The binder covers a surface of a Desulfurococcaceae thioesterase family protein made up of an exposed strand edge, the helices on either side of it and several nearby loops. This surface offers backbone hydrogen bonds, nonpolar patches and charged side chains.

Target sequence: MSIQVKVGEECVEEFVVEEKHTASHIGSGTVSVLSTPSMIAFMEKTSLNCVQKYLPPQYTTVGTMVNVRHLKPAPLGGKVVVKSKVVEFDGKRILFEVEALYNNETIGKGLHERYIVDKERFLGKVKAR

Starting binder sequence: GLDEEDLIYLFDIMYKYVKRRLARSVGGTVRIRIDPDLTFTFEADNMPPEEVEEIYAEARELLEEAEEELERERRRR

Folding the sequences together gives this model.
Amino acid sequence: MSIQVKVGEECVEEFVVEEKHTASHIGSGTVSVLSTPSMIAFMEKTSLNCVQKYLPPQYTTVGTMVNVRHLKPAPLGGKVVVKSKVVEFDGKRILFEVEALYNNETIGKGLHERYIVDKERFLGKVKAR
Amino acid sequence: GLDEEDLIYLFDIMYKYVKRRLARSVGGTVRIRIDPDLTFTFEADNMPPEEVEEIYAEARELLEEAEEELERERRRR
Repeated sequence: MSIQVKVGEECVEEFVVEEKHTASHIGSGTVSVLSTPSMIAFMEKTSLNCVQKYLPPQYTTVGTMVNVRHLKPAPLGGKVVVKSKVVEFDGKRILFEVEALYNNETIGKGLHERYIVDKERFLGKVKAR
Repeated sequence: GLDEEDLIYLFDIMYKYVKRRLARSVGGTVRIRIDPDLTFTFEADNMPPEEVEEIYAEARELLEEAEEELERERRRR
């Protein structure tokens, strides 16, 4: 079976910052802004969805690298736009350029890598003991 | 040893753990990766160095436990 992910594919998703996504539970002060882990999760979800259409149903991708900068805040209730672009593909490894924006300003950007895996085999390893 | 699927599995365990432990506030750079030789990188410049080291040590323990489990499964028939 030959999987062909298109280098240059670019995808966009919107996310609304909810309380569960905020940094108000981290650090010395109360800050109701998008946390770094949640920004990364948005980037990962966008990247996953971007390439899933190229995969047969038994396959998915799992994240294996993130290298991002979190540059600016986005407030609770804010709309964050995430752009993910496939920049490399070698048959199993997919490299993405990722960018998060709020009010048309970049709030985070960097690189994210995912690998294509068989869902049942990977899930079997995750659940084994 | 370990084949490619085993390495991806180990990656997933460590990576998910480290992501869950990431700094919650704005600012800084986050790098997380594991190389094929199992060299593990976790850098987060907006967290206290002691917390970064603690997370790194915990992730390494999870990696070692997962490697041992994979080895036991390969010996079991």

The binder is a 77-residue minibinder. Its first helix lies across the target and leads through a loop into its first strand, which pairs with the target's strand edge. All structures and binding effects here are computed and would need experiments to confirm them. Each step mutates the baseline, meaning the best binder so far.

Step 1. What happens with L to H at position 22, I to F at position 32 and E to A at position 69?

Prediction: The design ranks far lower. Binder H22 in the loop still meets target P37, and F32 in the strand keeps the backbone hydrogen bond to target V66. In the binder's second helix, A69 loses contact with target R129. That loss, or a poorer fit of either new ring, could contribute.

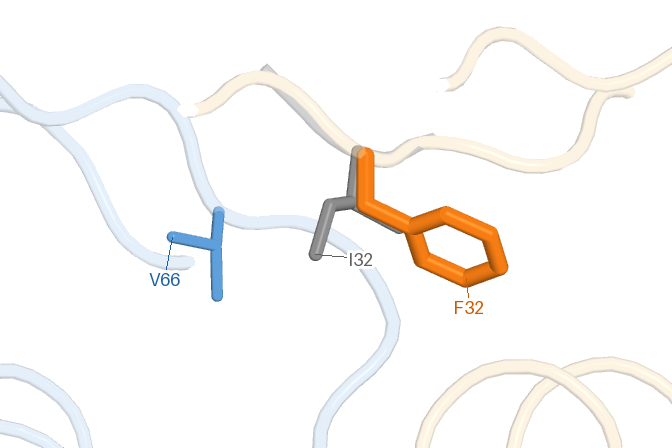
I to F at position 32 beside target V66, with the old side chain gray, the new one orange and target residues blue. Dashes in these pictures mark polar contacts in a single prediction; the discussion ignores those that don't recur across predictions.

Step 2. What about Y to K at position 15 and I to V at position 32?

Prediction: A large predicted loss follows. Binder Y15, in the first helix, hydrogen bonds to target E44 and rests against target G63 and V66. The mutant cannot be placed reliably, so its contacts are unknown, though losing the ring is a plausible cause.

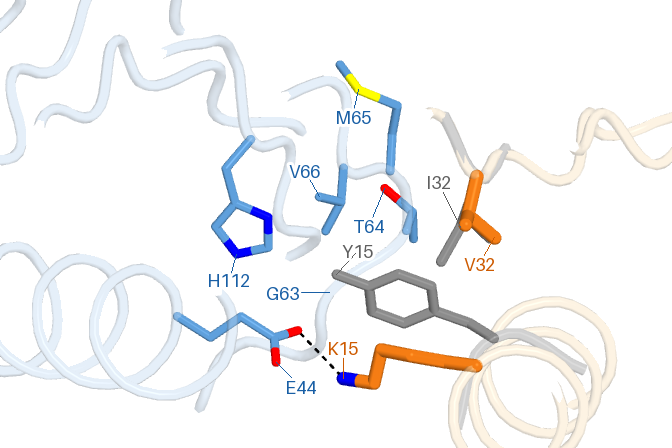
Y to K at position 15 and I to V at position 32, with target E44, G63 and V66.

Step 3. How do V to E at position 26, R to W at position 31 and P to H at position 36 fare?

Prediction: The design is predicted to bind worse. Binder loop residue 26 trades target V33, H70, K72 and P73 for A23, suggesting that a charge is poorly suited to valine's niche. Binder W31 keeps the contact with target N67, and H36 only grazes target Y115.

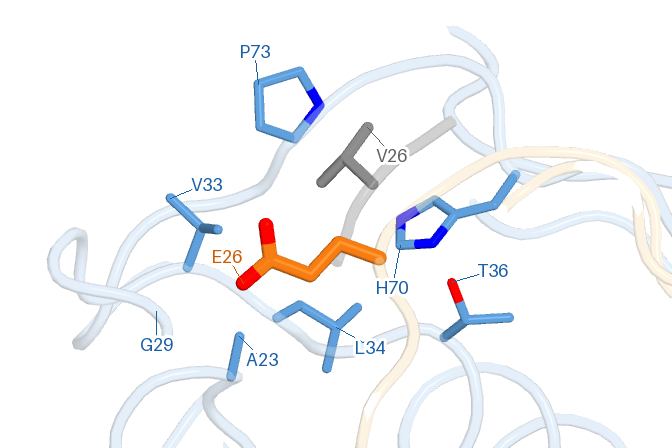
V to E at position 26, with target A23, V33, H70 and P73.

Step 4. What follows from E to W at position 4, G to T at position 27 and I to M at position 32?

Prediction: Predicted binding is reduced. Binder residue 4, early in the first helix, moves from target K92 to Y115. Binder T27 makes only glancing contacts, while M32 adds packing against target V66. These contacts do not clearly explain the loss.

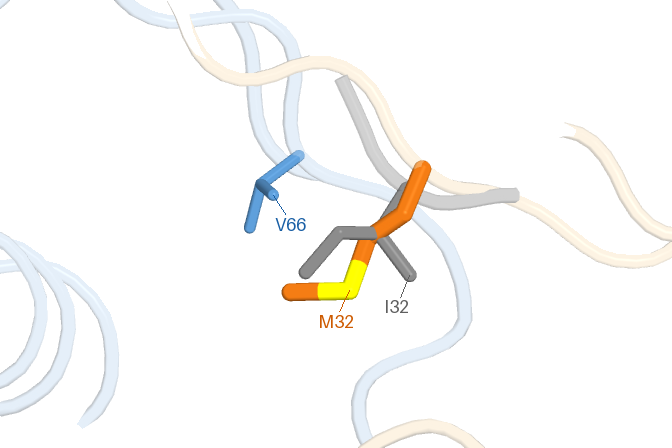
I to M at position 32, with target V66.

Step 5. What if R to Y at position 24 accompanies G to T at position 27?

Prediction: This pair ranks lower. Both loop residues gain contacts, binder Y24 with target H25 and binder T27 with target H70 and K72. However, binder R77 now approaches the like charge of target K125, and the loop may need glycine's backbone freedom.

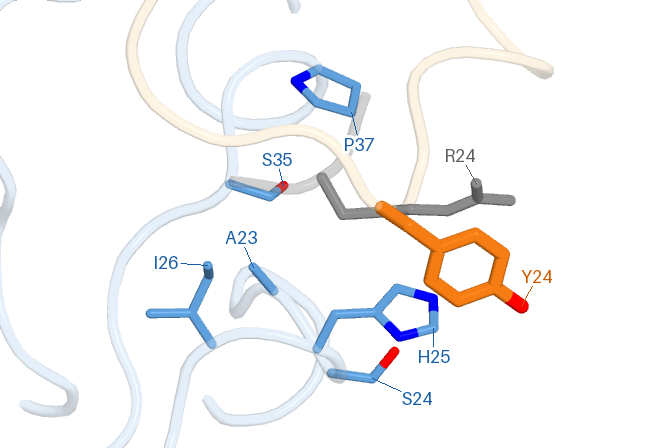
R to Y at position 24, with target A23 and H25.

Step 6. What do E to R at position 5 and Y to H at position 9 do?

Prediction: They are predicted to weaken binding. In the binder's first helix, R5 replaces a salt bridge to target R121 with packing and a hydrogen bond to its backbone, bringing positive residues together. Binder H9 retains target V126 but loses tyrosine's hydrogen bond and packing with target K125. Either change could be costly.

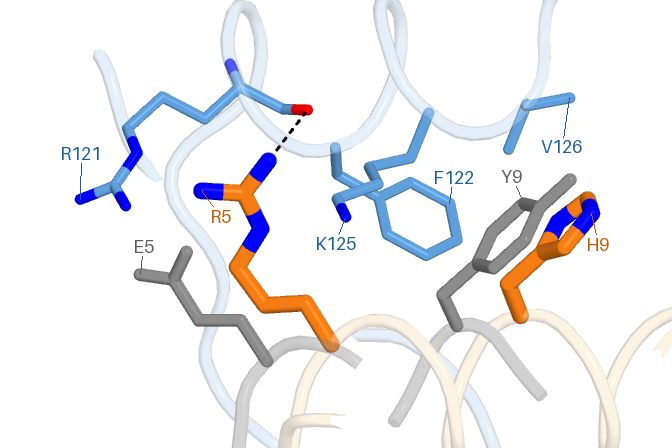
E to R at position 5 and Y to H at position 9, with target R121, K125 and V126.

Step 7. How about Y to T at position 9 and G to Q at position 28?

Prediction: Predicted binding is greatly reduced. Binder T9 loses target V126 and scarcely reaches target F122 and K125, so it is probably too short. Binder Q28 in the loop preserves the backbone bond to target H70, while binder R74 comes near target K125, a possible repulsion.

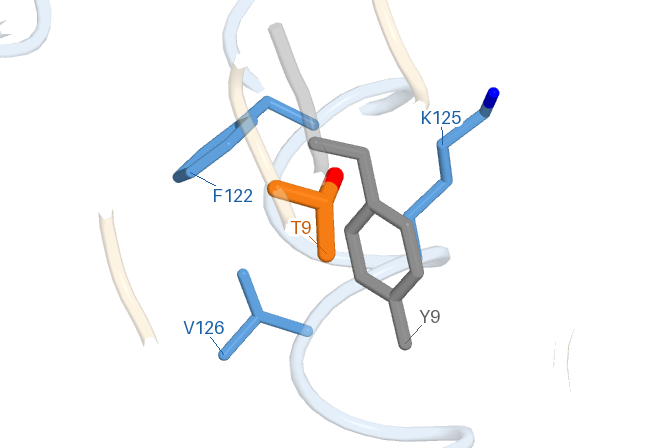
Y to T at position 9, with target F122, K125 and V126.

Step 8. What comes of E to D at position 4, E to R at position 69 and E to N at position 73?

Prediction: Predicted binding is essentially unchanged, and the baseline stays. Binder D4 forms a salt bridge with target K92, R69 still meets target R129 despite the charge reversal, and N73 brushes target A128. The effects may be small or may cancel.

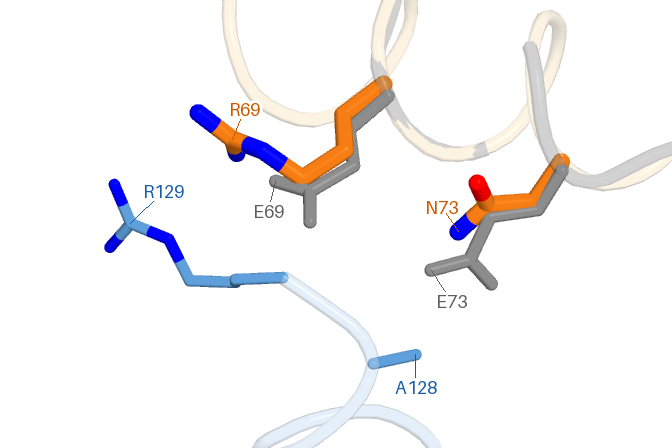
E to R at position 69 and E to N at position 73, with target A128 and R129.

Step 9. What happens with Y to L at position 15, L to S at position 22 and R to F at position 24?

Prediction: The design is predicted to bind much worse. Binder L15 loses tyrosine's hydrogen bond to target E44 and its packing along the target strand, and S22 hardly reaches target P37. Binder F24 gains contacts with target T36 and P37, apparently too little to compensate.

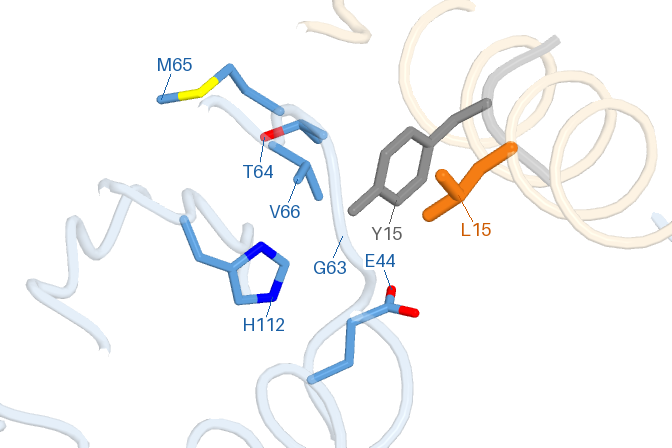
Y to L at position 15, with target E44, G63 and V66.

Step 10. What about F to A at position 11 and R to P at position 24?

Prediction: The design ranks higher and becomes the baseline. Binder A11, in the first helix, largely releases target T64, which now packs with binder Y15 and forms a backbone hydrogen bond with binder I34. Removing the bulky ring may let the strand pairing extend. Binder P24 touches the target only lightly but may stiffen the loop, so either mutation could be responsible.

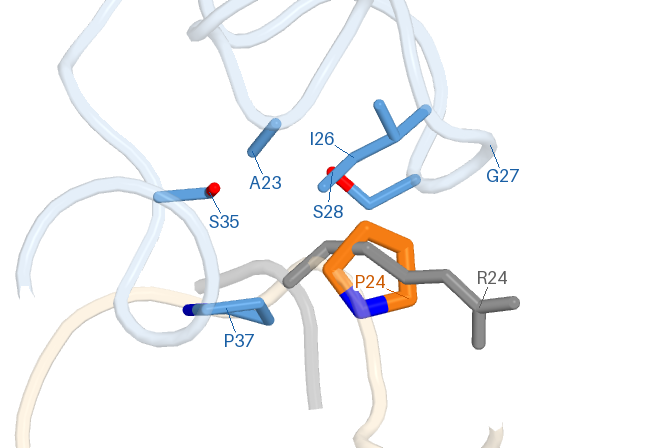
R to P at position 24, with target A23, S35 and P37.

Step 11. How do E to L at position 4 and L to Y at position 22 fare?

Prediction: They bring a large predicted loss. Binder L4 cannot keep the salt bridge that E4 makes with target K92 in this baseline. Binder residue 22 shifts from target P37 to T36, while binder G27 loses its hydrogen bonds to target T36 and H70 and binder V30 leaves target I40. The larger ring may displace the loop.

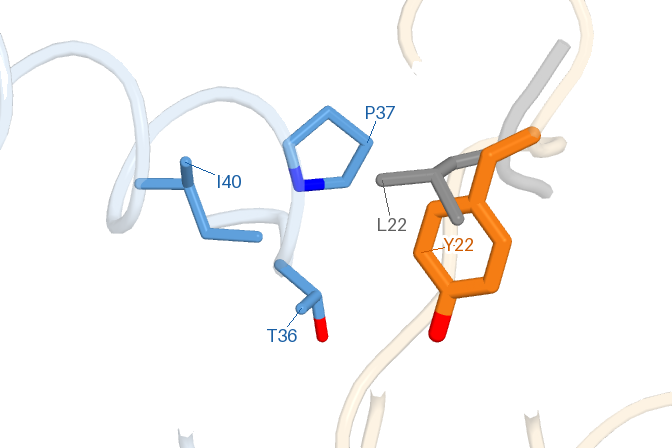
L to Y at position 22, with target T36, P37 and I40.

Step 12. What follows from D to L at position 12 and P to V at position 36?

Prediction: The design ranks lower. Binder L12, in the first helix, keeps target V62 and adds F122, while binder V36 settles against target Y115. The cost may lie in binder G27 losing its bond to target T36, or in removing a proline from the loop after the first strand.

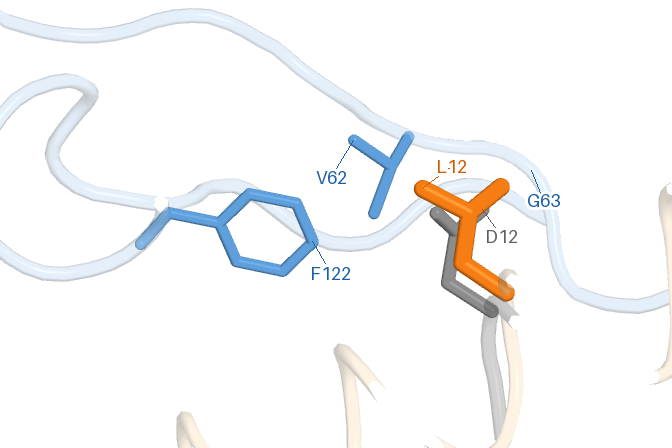
D to L at position 12, with target V62 and F122.

Step 13. What follows from D to W at position 12 and K to R at position 19?

Prediction: The pair is predicted to strengthen binding and is carried forward. Binder W12 covers target V62 and F122, a nonpolar patch that should suit a broad ring better than aspartate. Further along the helix, binder R19 keeps the salt bridge to target E44, adding packing with target I40 and a hydrogen bond to the backbone of target P37. Leucine also reaches that patch in step 12, so contact with it does not alone explain the gain.

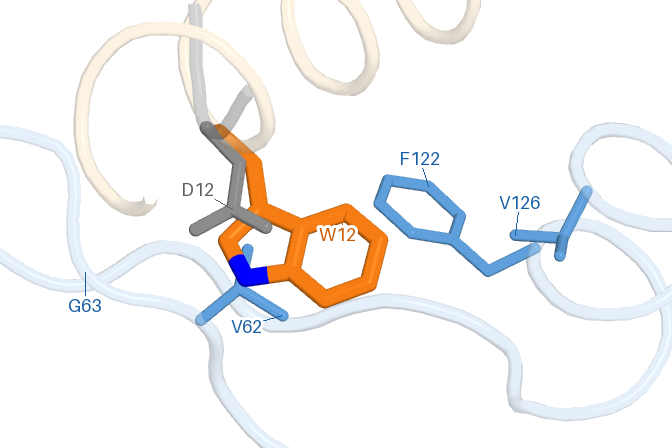
D to W at position 12, with target V62, F122 and V126.

Step 14. What do I to V at position 8, L to K at position 22 and R to E at position 33 do?

Prediction: Predicted binding is sharply reduced. In the binder's first helix, the shorter V8 keeps target Y115 but loses K92 and F122. Binder K22 lets go of target P37. Binder E33 still meets target M65 and removes a like-charge approach to target R93, but the lost packing seems to outweigh any relief.

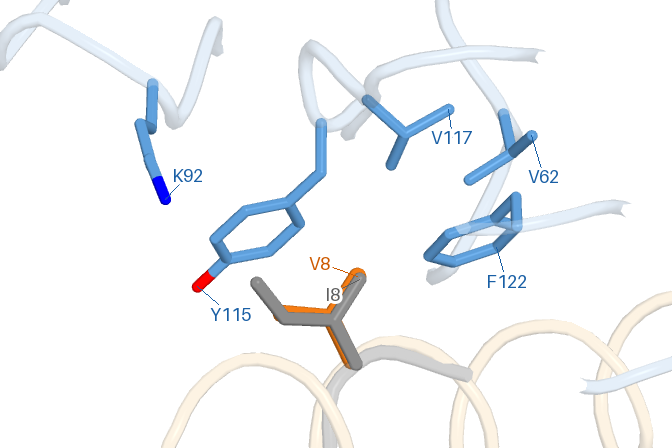
I to V at position 8, with target K92, Y115 and F122.

Step 15. What if D to E at position 6 accompanies V to I at position 30?

Prediction: The design ranks about the same, and neither mutation is kept. Binder E6, in the first helix, loses aspartate's salt bridge to target K125. In the strand, binder I30 adds target T36 while retaining target I40 and the backbone bond to V68. These changes may offset each other.

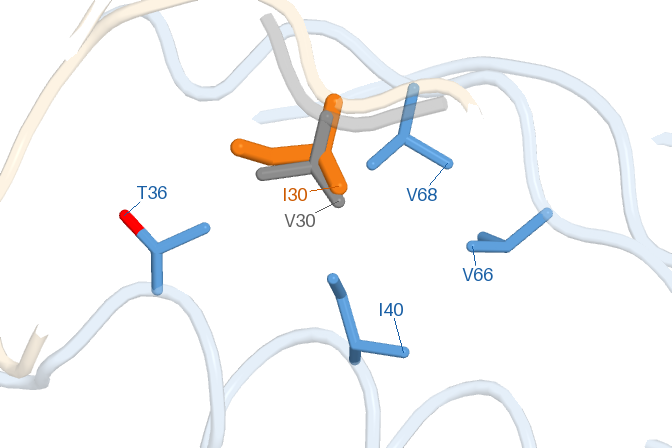
V to I at position 30, with target T36, I40 and V68.

Step 16. How about Y to A at position 15 and G to Q at position 27?

Prediction: This design is predicted to bind far worse. Of tyrosine's contacts, binder A15 retains only target T64. Binder Q27 turns to target L71, giving up glycine's backbone bonds to target T36 and H70. Neighboring loop residues pick up hydrogen bonds, apparently without making up the deficit.

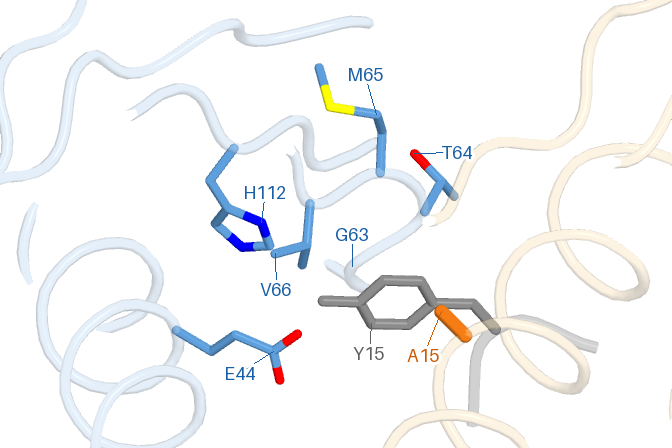
Y to A at position 15, with target E44, T64 and V66.

Step 17. What comes of Y to F at position 9, R to I at position 31 and F to L at position 40?

Prediction: Predicted binding is improved, and all three mutations enter the baseline. Binder F9 keeps target F122, K125 and V126 and adds R129. The tyrosine it replaces no longer hydrogen bonds to the target, so its hydroxyl may be dispensable. Binder I31 still meets target N67, and L40, in the binder's second strand, has no lasting target contact. Either might help through the binder's own fold.

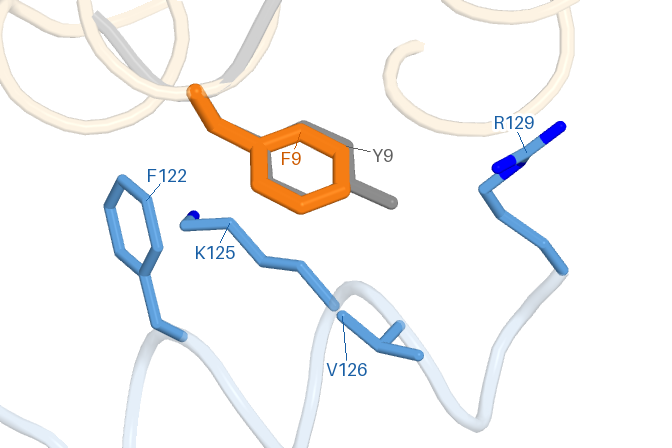
Y to F at position 9, with target F122, K125, V126 and R129.

Step 18. What happens with Y to K at position 15 and L to M at position 62?

Prediction: The design ranks much lower. Binder K15 forms a salt bridge with target E44 but loses target M65 and V66, and the backbone bond between binder I34 and target T64 disappears. Binder residue 62, in the second helix, gives up only a faint touch of target R129. A charge pair appears a poor substitute for the ring.

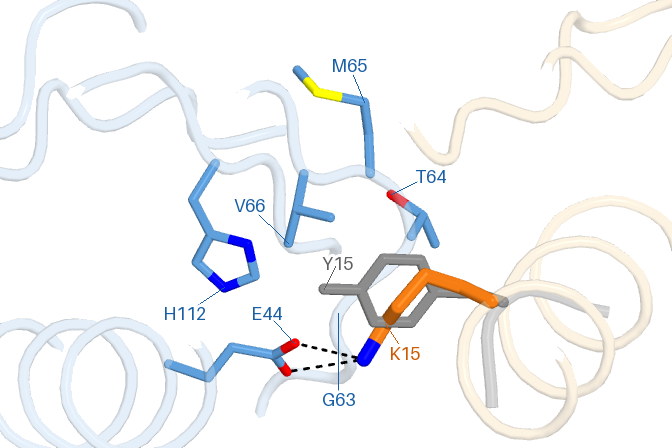
Y to K at position 15, with target E44, T64, M65 and V66.

Step 19. What about E to D at position 5 and A to T at position 66?

Prediction: Predicted binding is about unchanged, so the baseline stands. Binder D5 keeps the salt bridge to target R121 and adds one to target K92, but loses glutamate's packing, perhaps an even trade. Binder T66, in the second helix, only skims target V126 and R129.

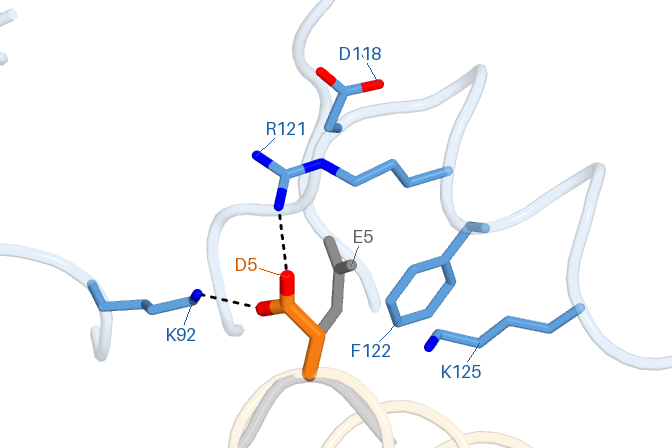
E to D at position 5, with target K92, R121 and K125.

The best design overall comes from step 17 and ranks far higher than the start. It carries Y to F at position 9, F to A at position 11, D to W at position 12, K to R at position 19, R to P at position 24, R to I at position 31 and F to L at position 40.

Final binder sequence: GLDEEDLIFLAWIMYKYVRRRLAPSVGGTVIIRIDPDLTLTFEADNMPPEEVEEIYAEARELLEEAEEELERERRRR

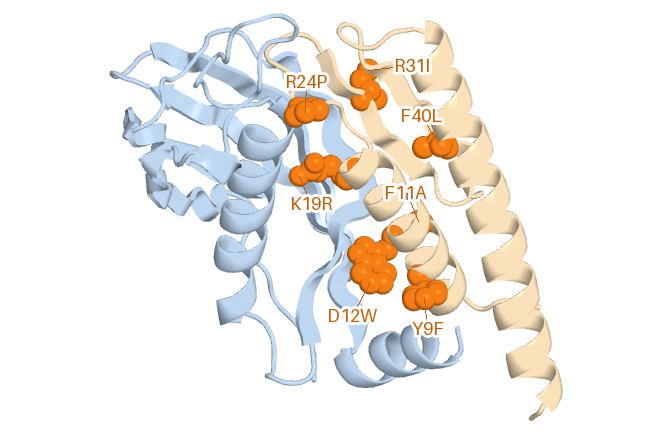
The whole final complex, with the target pale blue, the binder pale orange and side chains that differ from the start as orange spheres.

The predictions favor a binder whose backbone at positions 28, 30, 32 and 34 pairs with target H70, V68, V66 and T64. Beside this pairing, they favor tyrosine at binder position 15, where one side chain both lies along the target strand and hydrogen bonds to target E44. Every design with lysine, leucine or alanine there shows a large predicted loss.

Along the binder's first helix, the favored set has isoleucine at 8 against target K92 and Y115, aromatic rings at 9 and 12 over target F122 and V126, a small residue at 11, an acid at 5 facing target R121, and arginine at 19 facing target E44. In the binder's loop, it has leucine at 22 against target P37, proline at 24, valine at 26 and glycine at 27. Because the mutations always come in groups, each individual preference remains an inference.

The predictions argue against shrinking binder positions 8, 9 or 15, placing polar or aromatic residues at 22, and adding a charge at 26 or a larger side chain at 27. Extra contacts are not enough for a predicted gain when they come at the expense of the established packing and backbone hydrogen bonds.